A lone tryptophan sits on a β-strand of the target, an acetolactate synthase small subunit-like ACT domain-containing protein from Garciella nitratireducens. With the neighbouring strands and loops, it forms the site for a 119-residue nanobody.

Target sequence: MEKKLLALVNNEPEVLIRITELLRRKGIKIKNISMNQIENTNWASLTIVFFLENEHKMMNIYYSIKKMENVIQLEKIKNEEIQNQFQFLEKAIL

Starting nanobody: QVQLQESGGGLVQAGGSLRLSCAASGSDSGLSIMGWYRQAPGKLRELVAAILPSGEADYADSVKGRFTISRDNAKNTVYLQMNSLKAEDTAVYYCNAVLLVLLQLDSYWGQGTQVTVSS

Predicted complex (target, then binder):
């Protein structure tokens, strides 16, 4: 199953090294990784897309990245949360 | 949809001060980065200052020591105190807000406010 993380990070190459090493140790196949400077700042957005079925392992990866020194903010969307949000809007019980 | 409302621009003599404000509305989530950019005629837009919710700030070298950015997280408002203004600070100043939600990085811009520094 495809998982996506979006992070706000310090614009340092070290953050890519640490994240890719974590994914390598966990045997994670990367679909996409992209780091983009936030215009003229020392910060960057970092998008990571990978395949993972094990939700417990997903939570371990999430918190391991979240506590890294150069990671300022980390966002994760569970497929269930997106699906429930769209189903609620489309088939509104309200 | 985040809307940014800027205020505080105008005409000021060199050596003077101005305070810019920018209030963000229309977001249920807290904004990640708020800041100010400026653009003078014929020049590229450049960072002036940006600030995280923690208060950590990033400044352009040309304004360090003269400008101070701050924010009120409860009001989603960013401020730019501009002291010791110089003619080279003359530009349109744009408020910027960055929001990380739902695995998107959304960037919002104000309409801009003119700052003119006369000698």
């Amino acid at each position: 199953m495809e998982k996506k993380l979006l992070a706000l990070v310090n614009n340092e190459p070290e953050v890519l090294i640490r994240i890719t090493e974590l994914l390598r140790r966990k045997g994670i196949k990367i679909k996409n990784i992209s780091m983009n400077q936030i215009e003229n700042t020392n910060w960057a957005s970092l998008t990571i897309v990978f395949f993972l079925e094990n939700e417990h392992k997903m939570m371990n990866i999430y918190y391991s990245i979240k506590k890294m020194e150069n990671v300022i903010q980390l966002e994760k969307i569970k497929n269930e949360e997106i699906q429930n949000q769209f189903q609620f809007l489309e088939k509104a019980i309200l | 949809q985040v809307q940014l409302q800027e205020s505080g621009g105008g005409l000021v003599q060199a050596g003077g001060s101005l305070r810019l404000s920018c209030a963000a509305s229309g977001s249920d989530s807290g904004l990640s980065i708020m800041g100010w950019y400026r653009q003078a005629p014929g020049k590229l837009r450049e960072l002036v200052a940006a600030i995280l919710p923690s208060g950590e700030a990033d400044y352009a070298d040309s304004v360090k020591g003269r400008f101070t950015i701050s924010r009120d997280n409860a009001k989603n408002t960013v401020y730019l105190q501009m002291n010791s203004l110089k003619a080279e600070d003359t530009a349109v100043y744009y408020c910027n807000a960055v929001l990380l939600v739902l695995l998107q990085l959304d960037s919002y811009w104000g309409q801009g406010t003119q700052v003119t520094v006369s000698s």

Every structure and effect described here comes from a computer prediction, not from measurement. Residues are numbered sequentially along each chain, without an antibody numbering scheme.

At the start, the binder's I33, A50, L52 and D58 surround that tryptophan, W43. The binder's framework residues Y37, R45 and L47 meet the target loop from E39 to T41, while its CDR3 leucines lie against target K4, L6, L8, I38, S45 and I77. Each new design is made from the best so far, called the working design.

What's the verdict on A50G with A57G? In CDR2, A50 rests against target W43, and A57 grazes it.

Result: Unfavourable, with much weaker predicted binding, so neither swap is kept. The binder cannot be placed reliably. Glycine may remove useful packing and loosen CDR2, but the two swaps cannot be judged separately.

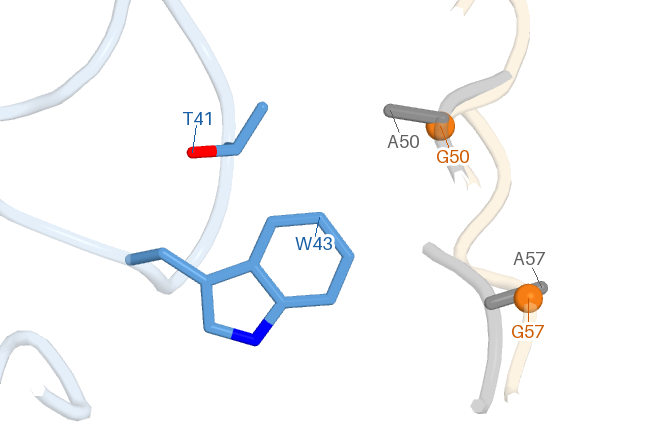
A50G and A57G overlaid on the earlier pose near target T41 and W43, with old side chains gray, new ones orange and target residues blue. Here and below, any dashes link polar atoms that lie close in one sampled model; the text goes by what most predictions agree on, which may be fewer bonds.

Would you expect I33L, I51V and L103V to strengthen, weaken or preserve binding? I33 in CDR1 contacts target L8, I38 and W43; I51 in CDR2 brushes W43; and L103 in CDR3 lies against target K4 and I77.

Result: They roughly preserve it, by this prediction, and the working design stands. V103 makes a backbone hydrogen bond to target K4 and meets I82 and Q85, but L33 loses target L8 and A50 loses W43. Gains and losses may cancel.

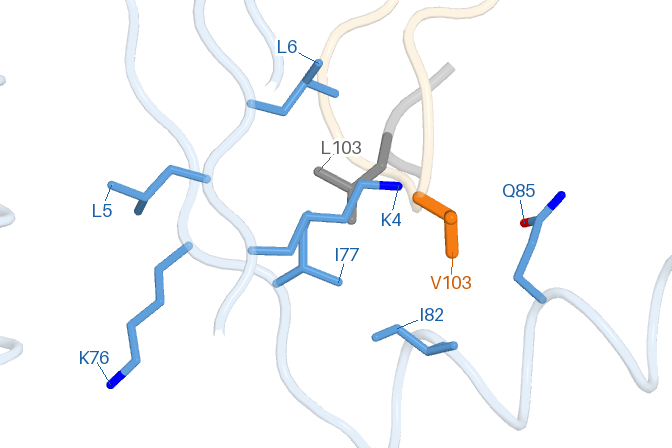
L103V among target K4, I77, I82 and Q85.

Does L100I with L103A favour or disfavour modelled binding? These CDR3 leucines touch the target at L6 and L8, and at K4 and I77, respectively.

Result: The pair favours predicted binding and is carried forward. I100 keeps target L6 and trades L8 for E75, while the backbone of A103 hydrogen-bonds to target K4. A β-branched residue and a smaller one may let CDR3 settle along the target strands.

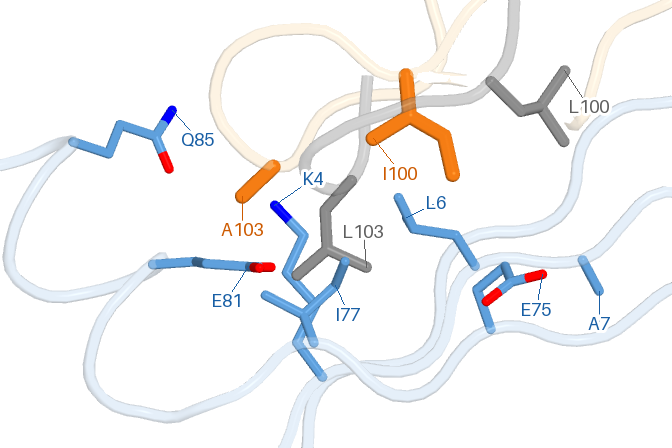
L100I and L103A beside target K4, L6, E75 and I77.

Is a design with V98I, L102G and Q104T predicted to bind more tightly than the working design? In CDR3, V98 leans on target I38, L102 skims target Q85 and F88, and Q104 skims target K4, L6 and Q85.

Result: Yes, it is predicted to bind more tightly, and all three swaps stay. I98 keeps target I38, G102 lightly touches target K76 and I77, and T104 grazes target L6. Trimming poorly engaged side chains may help, as may the extra carbon at 98.

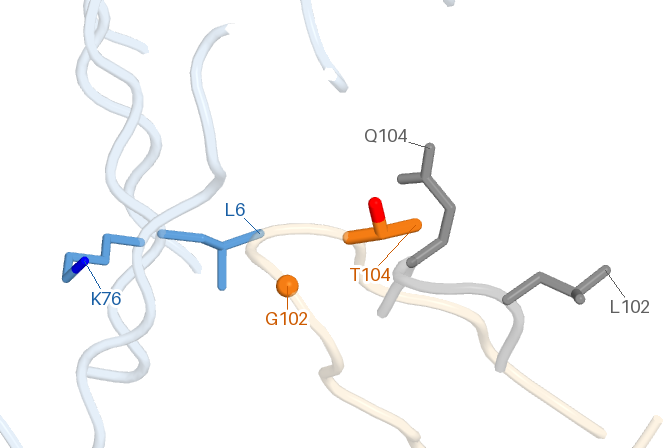
L102G and Q104T near target L6 and K76, with the old binder overlaid on the new pose.

How do I51V, E56K and I100W alter the interaction? I51 and E56 in CDR2 brush target W43, E56 also brushes target N10, and I100 sits against target L6 and E75.

Result: The modelled interaction is greatly diminished, and the swaps are dropped. W100 lies on target L6 and A7, the binder shifts, and its S32 loses a hydrogen bond to target Q73. The bulky ring may displace the binder, though the charge reversal at 56 could also matter.

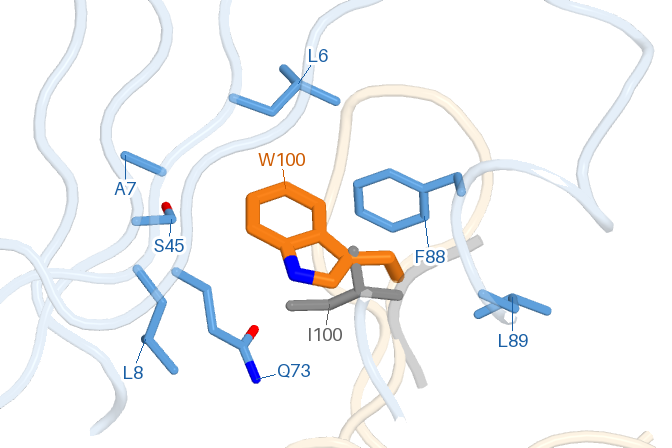
I100W near target L6, A7 and Q73, with the old binder overlaid on the new pose.

What's the verdict on E56G with I100L? Again, E56 skims target N10 and W43, while I100 contacts target L6 and E75.

Result: Unfavourable, with far weaker computed binding, so the working design stays. L100 returns to target L8 and leaves E75, and G56 only grazes W43. Isoleucine's shape may suit this spot better than its isomer's, but losing the binder's glutamate is another possible cause.

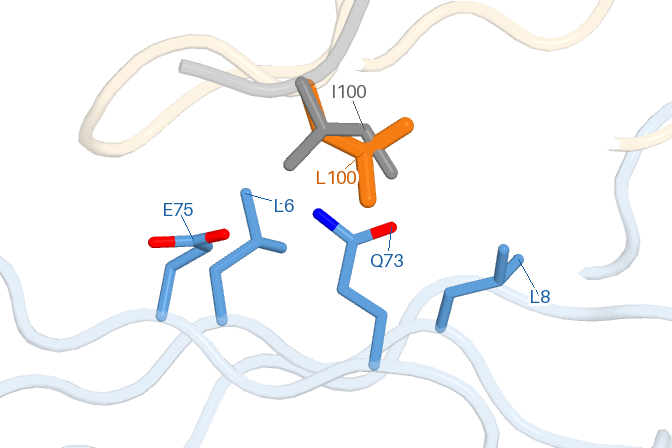
I100L among target L6, L8, Q73 and E75.

What is your best estimate for P53A with S107R: stronger, weaker or preserved predicted binding? Neither P53 in CDR2 nor S107 in CDR3 touches the target consistently.

Result: Stronger, by this prediction, and both swaps join the working design. A53 makes no lasting contact, and R107 just reaches target I38. The backbone of I100 gains a hydrogen bond to target Q73, while R45 loses its salt bridge to target E39. The benefit may be indirect, through loop shape.

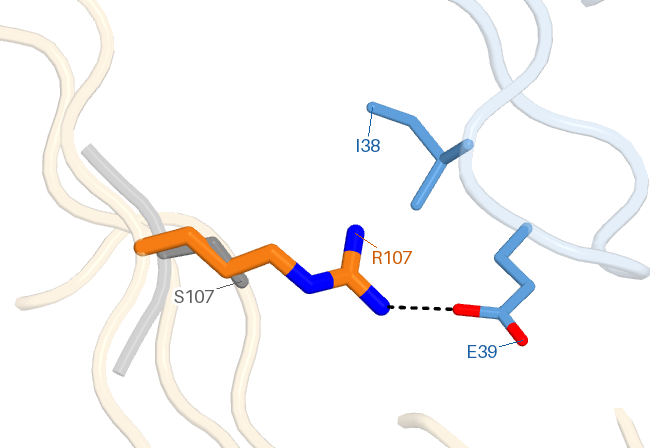
S107R beside target I38 and E39.

Does A50P with L52V favour or disfavour computed binding? Both old residues press on target W43, and L52 also meets target I72.

Result: The pair strongly disfavours predicted binding and is discarded. No dependable pose emerges. Proline could distort the binder's strand, and the shorter valine might fail to span target W43 and I72.

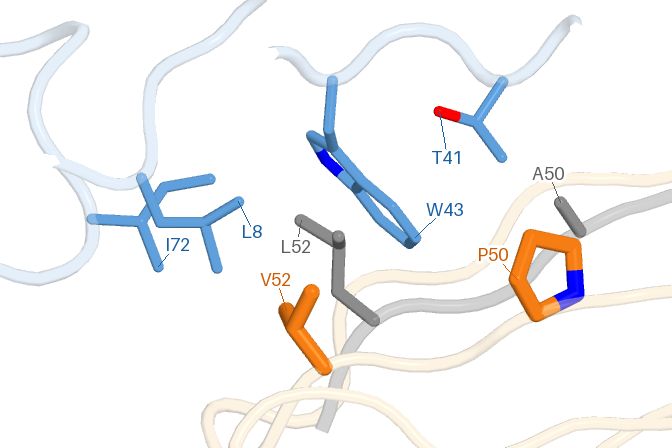
A50P and L52V with target L8, T41, W43 and I72.

Is a design with S32L, E56I and G102Y expected to bind more tightly? S32 in CDR1 hydrogen-bonds to target Q73, E56 grazes target N10 and W43, and G102 skims target E75, K76 and I77.

Result: No; modelled binding is much weaker, and nothing is kept. L32 cannot form serine's side-chain hydrogen bond, and I100 also loses its backbone bond to target Q73. I56 only brushes target W43, and Y102 target N84 and Q85. Losing the bonds to Q73 is a plausible cause.

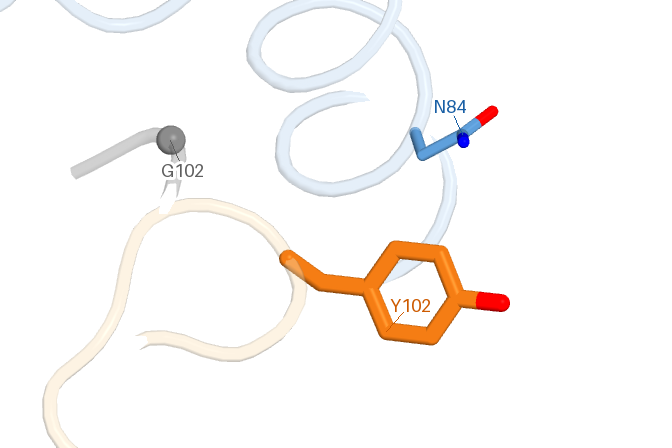
G102Y near target N84, with the old binder overlaid on the new pose.

How do A57T and D106S alter the interaction? A57 lightly touches target W43, while D106 in CDR3 has no regular partner on the target.

Result: They leave the predicted interaction essentially unaltered and are not adopted. T57 and S106 remain peripheral, which probably explains the tolerance. The salt bridge from R45 to target E39 returns without evident benefit.

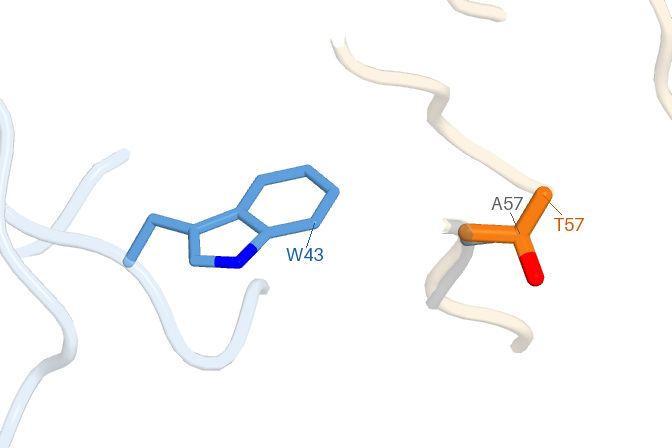
A57T beside target W43.

What's the verdict on G30P with A57T? G30 in CDR1 makes no lasting target contact, and A57 sits at the edge of target W43.

Result: Neutral. Computed binding is about the same, and the working design stands. P30 stays off the interface and T57 still grazes W43, so the fit probably changes little.

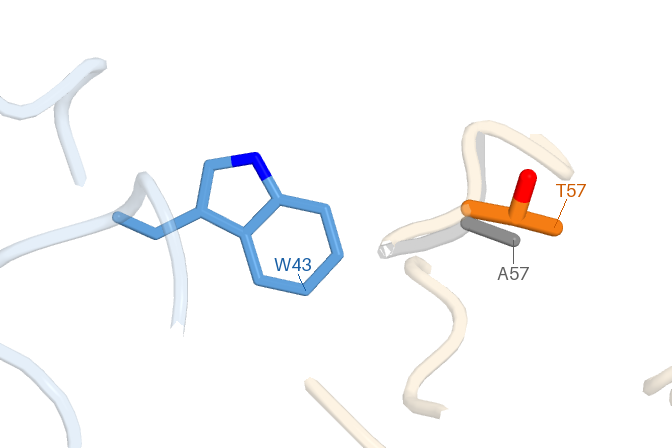
The A57T swap next to target W43.

Would you expect A57H, A103L and R107Q to strengthen, weaken or preserve binding? A103 now nestles against target K4, K76 and I77, its backbone bonded to K4. A57 brushes target W43, and R107 target I38.

Result: They weaken it, by this prediction, and are dropped. L103 contacts target K4, L5 and I77 but lacks the hydrogen bond, and I100 leaves target E75. H57 still grazes W43, while Q107 loses contact. Leucine may hold the CDR3 backbone too far out.

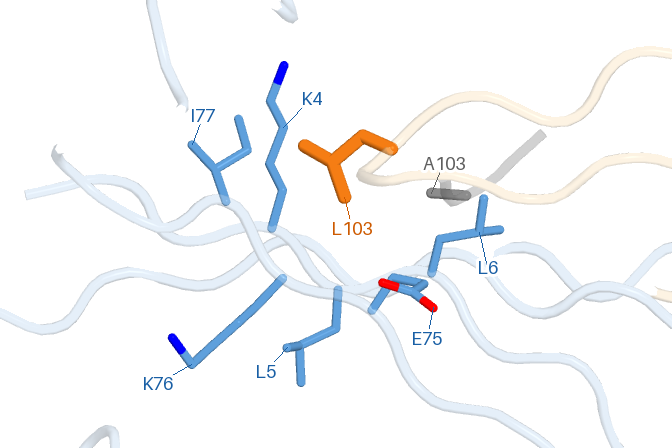
A103L among target K4, L5, K76 and I77.

Do I100L, G102L and A103L favour or disfavour predicted binding? I100 contacts target L6, Q73 and E75, G102 skims target E75 to I77, and the backbones of I100 and A103 bond to target Q73 and K4, respectively.

Result: They strongly disfavour modelled binding, so the leucines are not restored. Both backbone bonds vanish and L102 finds no consistent partner, although L100 and L103 still lie against the target. Added hydrophobic bulk apparently cannot replace a close backbone fit.

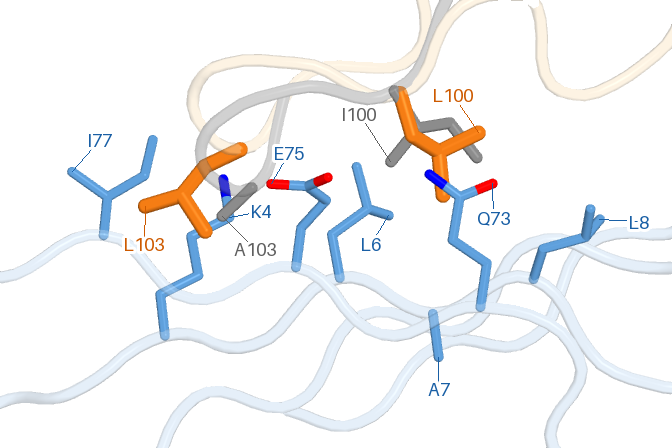
I100L and A103L with target K4, L6, L8, Q73 and I77.

How do S32E and A57N alter the interaction? S32 hydrogen-bonds to target Q73, and A57 just reaches target W43.

Result: The computed interaction is greatly diminished, and neither swap stays. E32 merely brushes Q73, and N57 grazes W43. I100 loses its bond to target Q73 and its contact with E75, though E56 gains a hydrogen bond to W43. Glutamate is polar, but may be too long or too charged to replace serine.

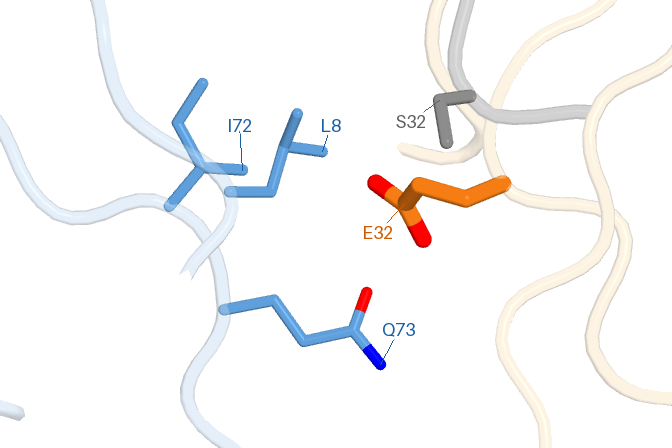
S32E near target L8, I72 and Q73.

What's the verdict on I51M with L52F? I51 skims target W43, while L52 rests on target W43 and I72.

Result: Unfavourable, with much weaker predicted binding, and the working design is retained. The binder's placement is too uncertain to assign contacts. A rigid phenyl ring may crowd the space that leucine fills, though methionine could contribute.

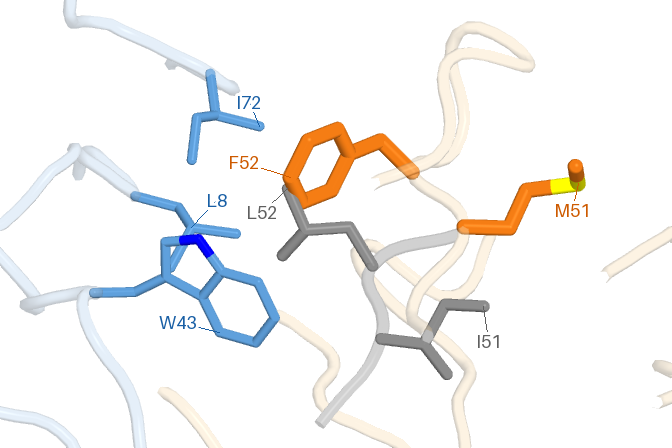
I51M and L52F with target L8, W43 and I72.

What is your best estimate for S32L with A103Q? S32 bonds to target Q73, while A103 bonds to target K4 and fits against K76 and I77.

Result: Binding weakens sharply, by this prediction, and both swaps are set aside. Q103 keeps target I77 but loses the bond to K4, and neither L32 nor I100 bonds to target Q73. Both swapped positions may be short of room.

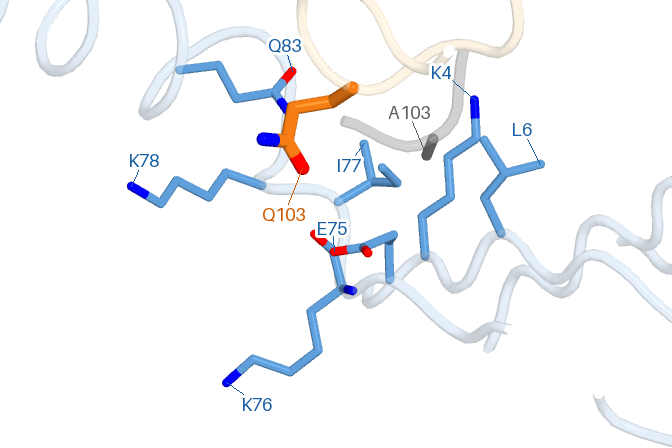
A103Q among target K4, K76 and I77.

Do L52M, D58I and A103F favour or disfavour modelled binding? D58 in CDR2 hydrogen-bonds to the side chain and backbone of target N42 and touches T41 and W43. L52 meets target W43 and I72, and A103 target K4, K76 and I77.

Result: They strongly disfavour predicted binding and are not kept. No reliable pose is found. Isoleucine cannot supply aspartate's side-chain hydrogen bonds, and phenylalanine may crowd CDR3, but no single swap can be blamed.

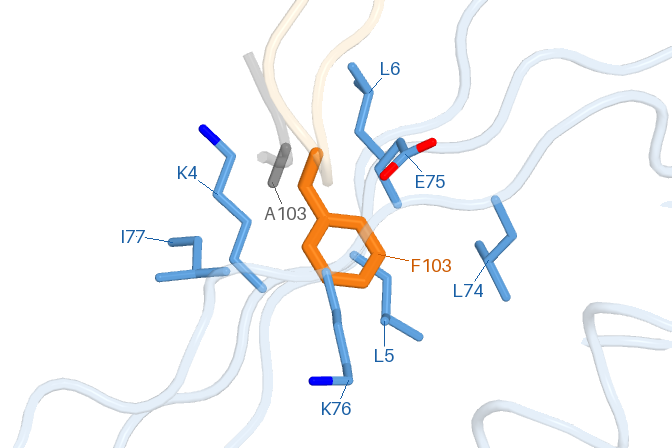
A103F overlaid on the earlier pose near target K4, K76 and I77.

Is a design with S32Q, A50G and L52Y predicted to bind more tightly? S32 bonds to target Q73, A50 contacts target W43, and L52 spans target W43 and I72.

Result: No; binding is expected to be far weaker, and the working design stands. The pose is unresolved, so the reason is conjecture: the swaps may disturb the fit at both Q73 and W43.

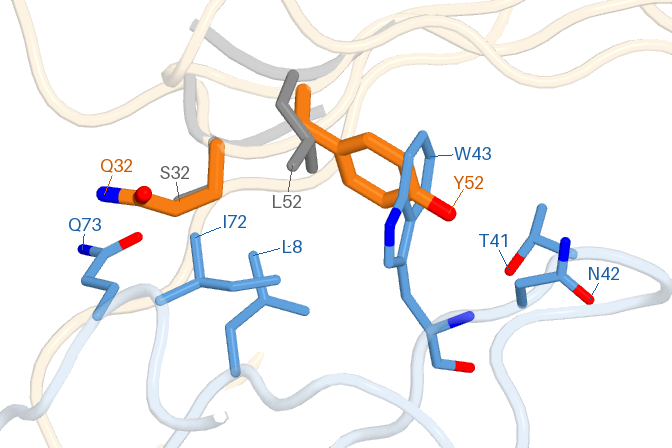
S32Q and L52Y overlaid on the earlier pose near target W43, I72 and Q73.

The best design overall carries P53A, V98I, L100I, L102G, L103A, Q104T and S107R. It is predicted to bind far better than the start, with moderate confidence in the modelled interface.

Final sequence: QVQLQESGGGLVQAGGSLRLSCAASGSDSGLSIMGWYRQAPGKLRELVAAILASGEADYADSVKGRFTISRDNAKNTVYLQMNSLKAEDTAVYYCNAILIVGATLDRYWGQGTQVTVSS

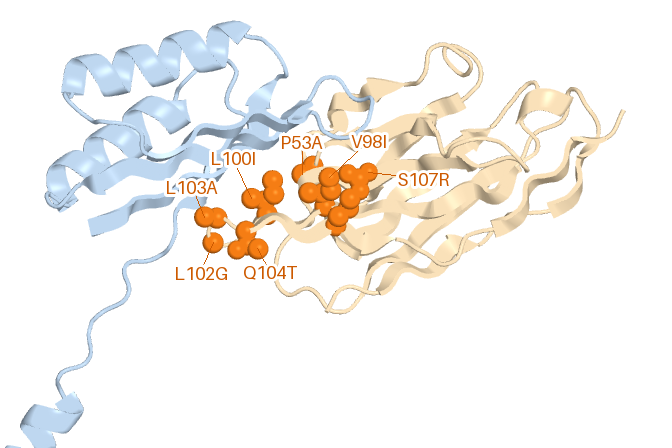
The final complex, with the target pale blue, the binder pale orange and side chains that differ from the start as orange spheres.

The predictions favour a binder that surrounds target W43 with aliphatic side chains at I33, A50 and L52. They also favour compact polar residues, D58 for target N42 and S32 for target Q73, with framework Y37 and L47 against the target's E39 to T41 loop. In CDR3, they prefer isoleucine at 98 against target I38, isoleucine at 100 against target L6 and E75, and small residues at 102 and 103, an arrangement that allows backbone hydrogen bonds to target Q73 and K4.

Because swaps always come in groups, these preferences are inferred. Threonine at binder position 57 appears tolerated, whereas every design replacing the binder's E56 fares much worse, always alongside other suspects. Above all, the predictions favour avoiding larger residues at binder position 32, glycine or proline at 50, replacements for L52, and a return to bulky, leucine-rich side chains at 100, 102 and 103.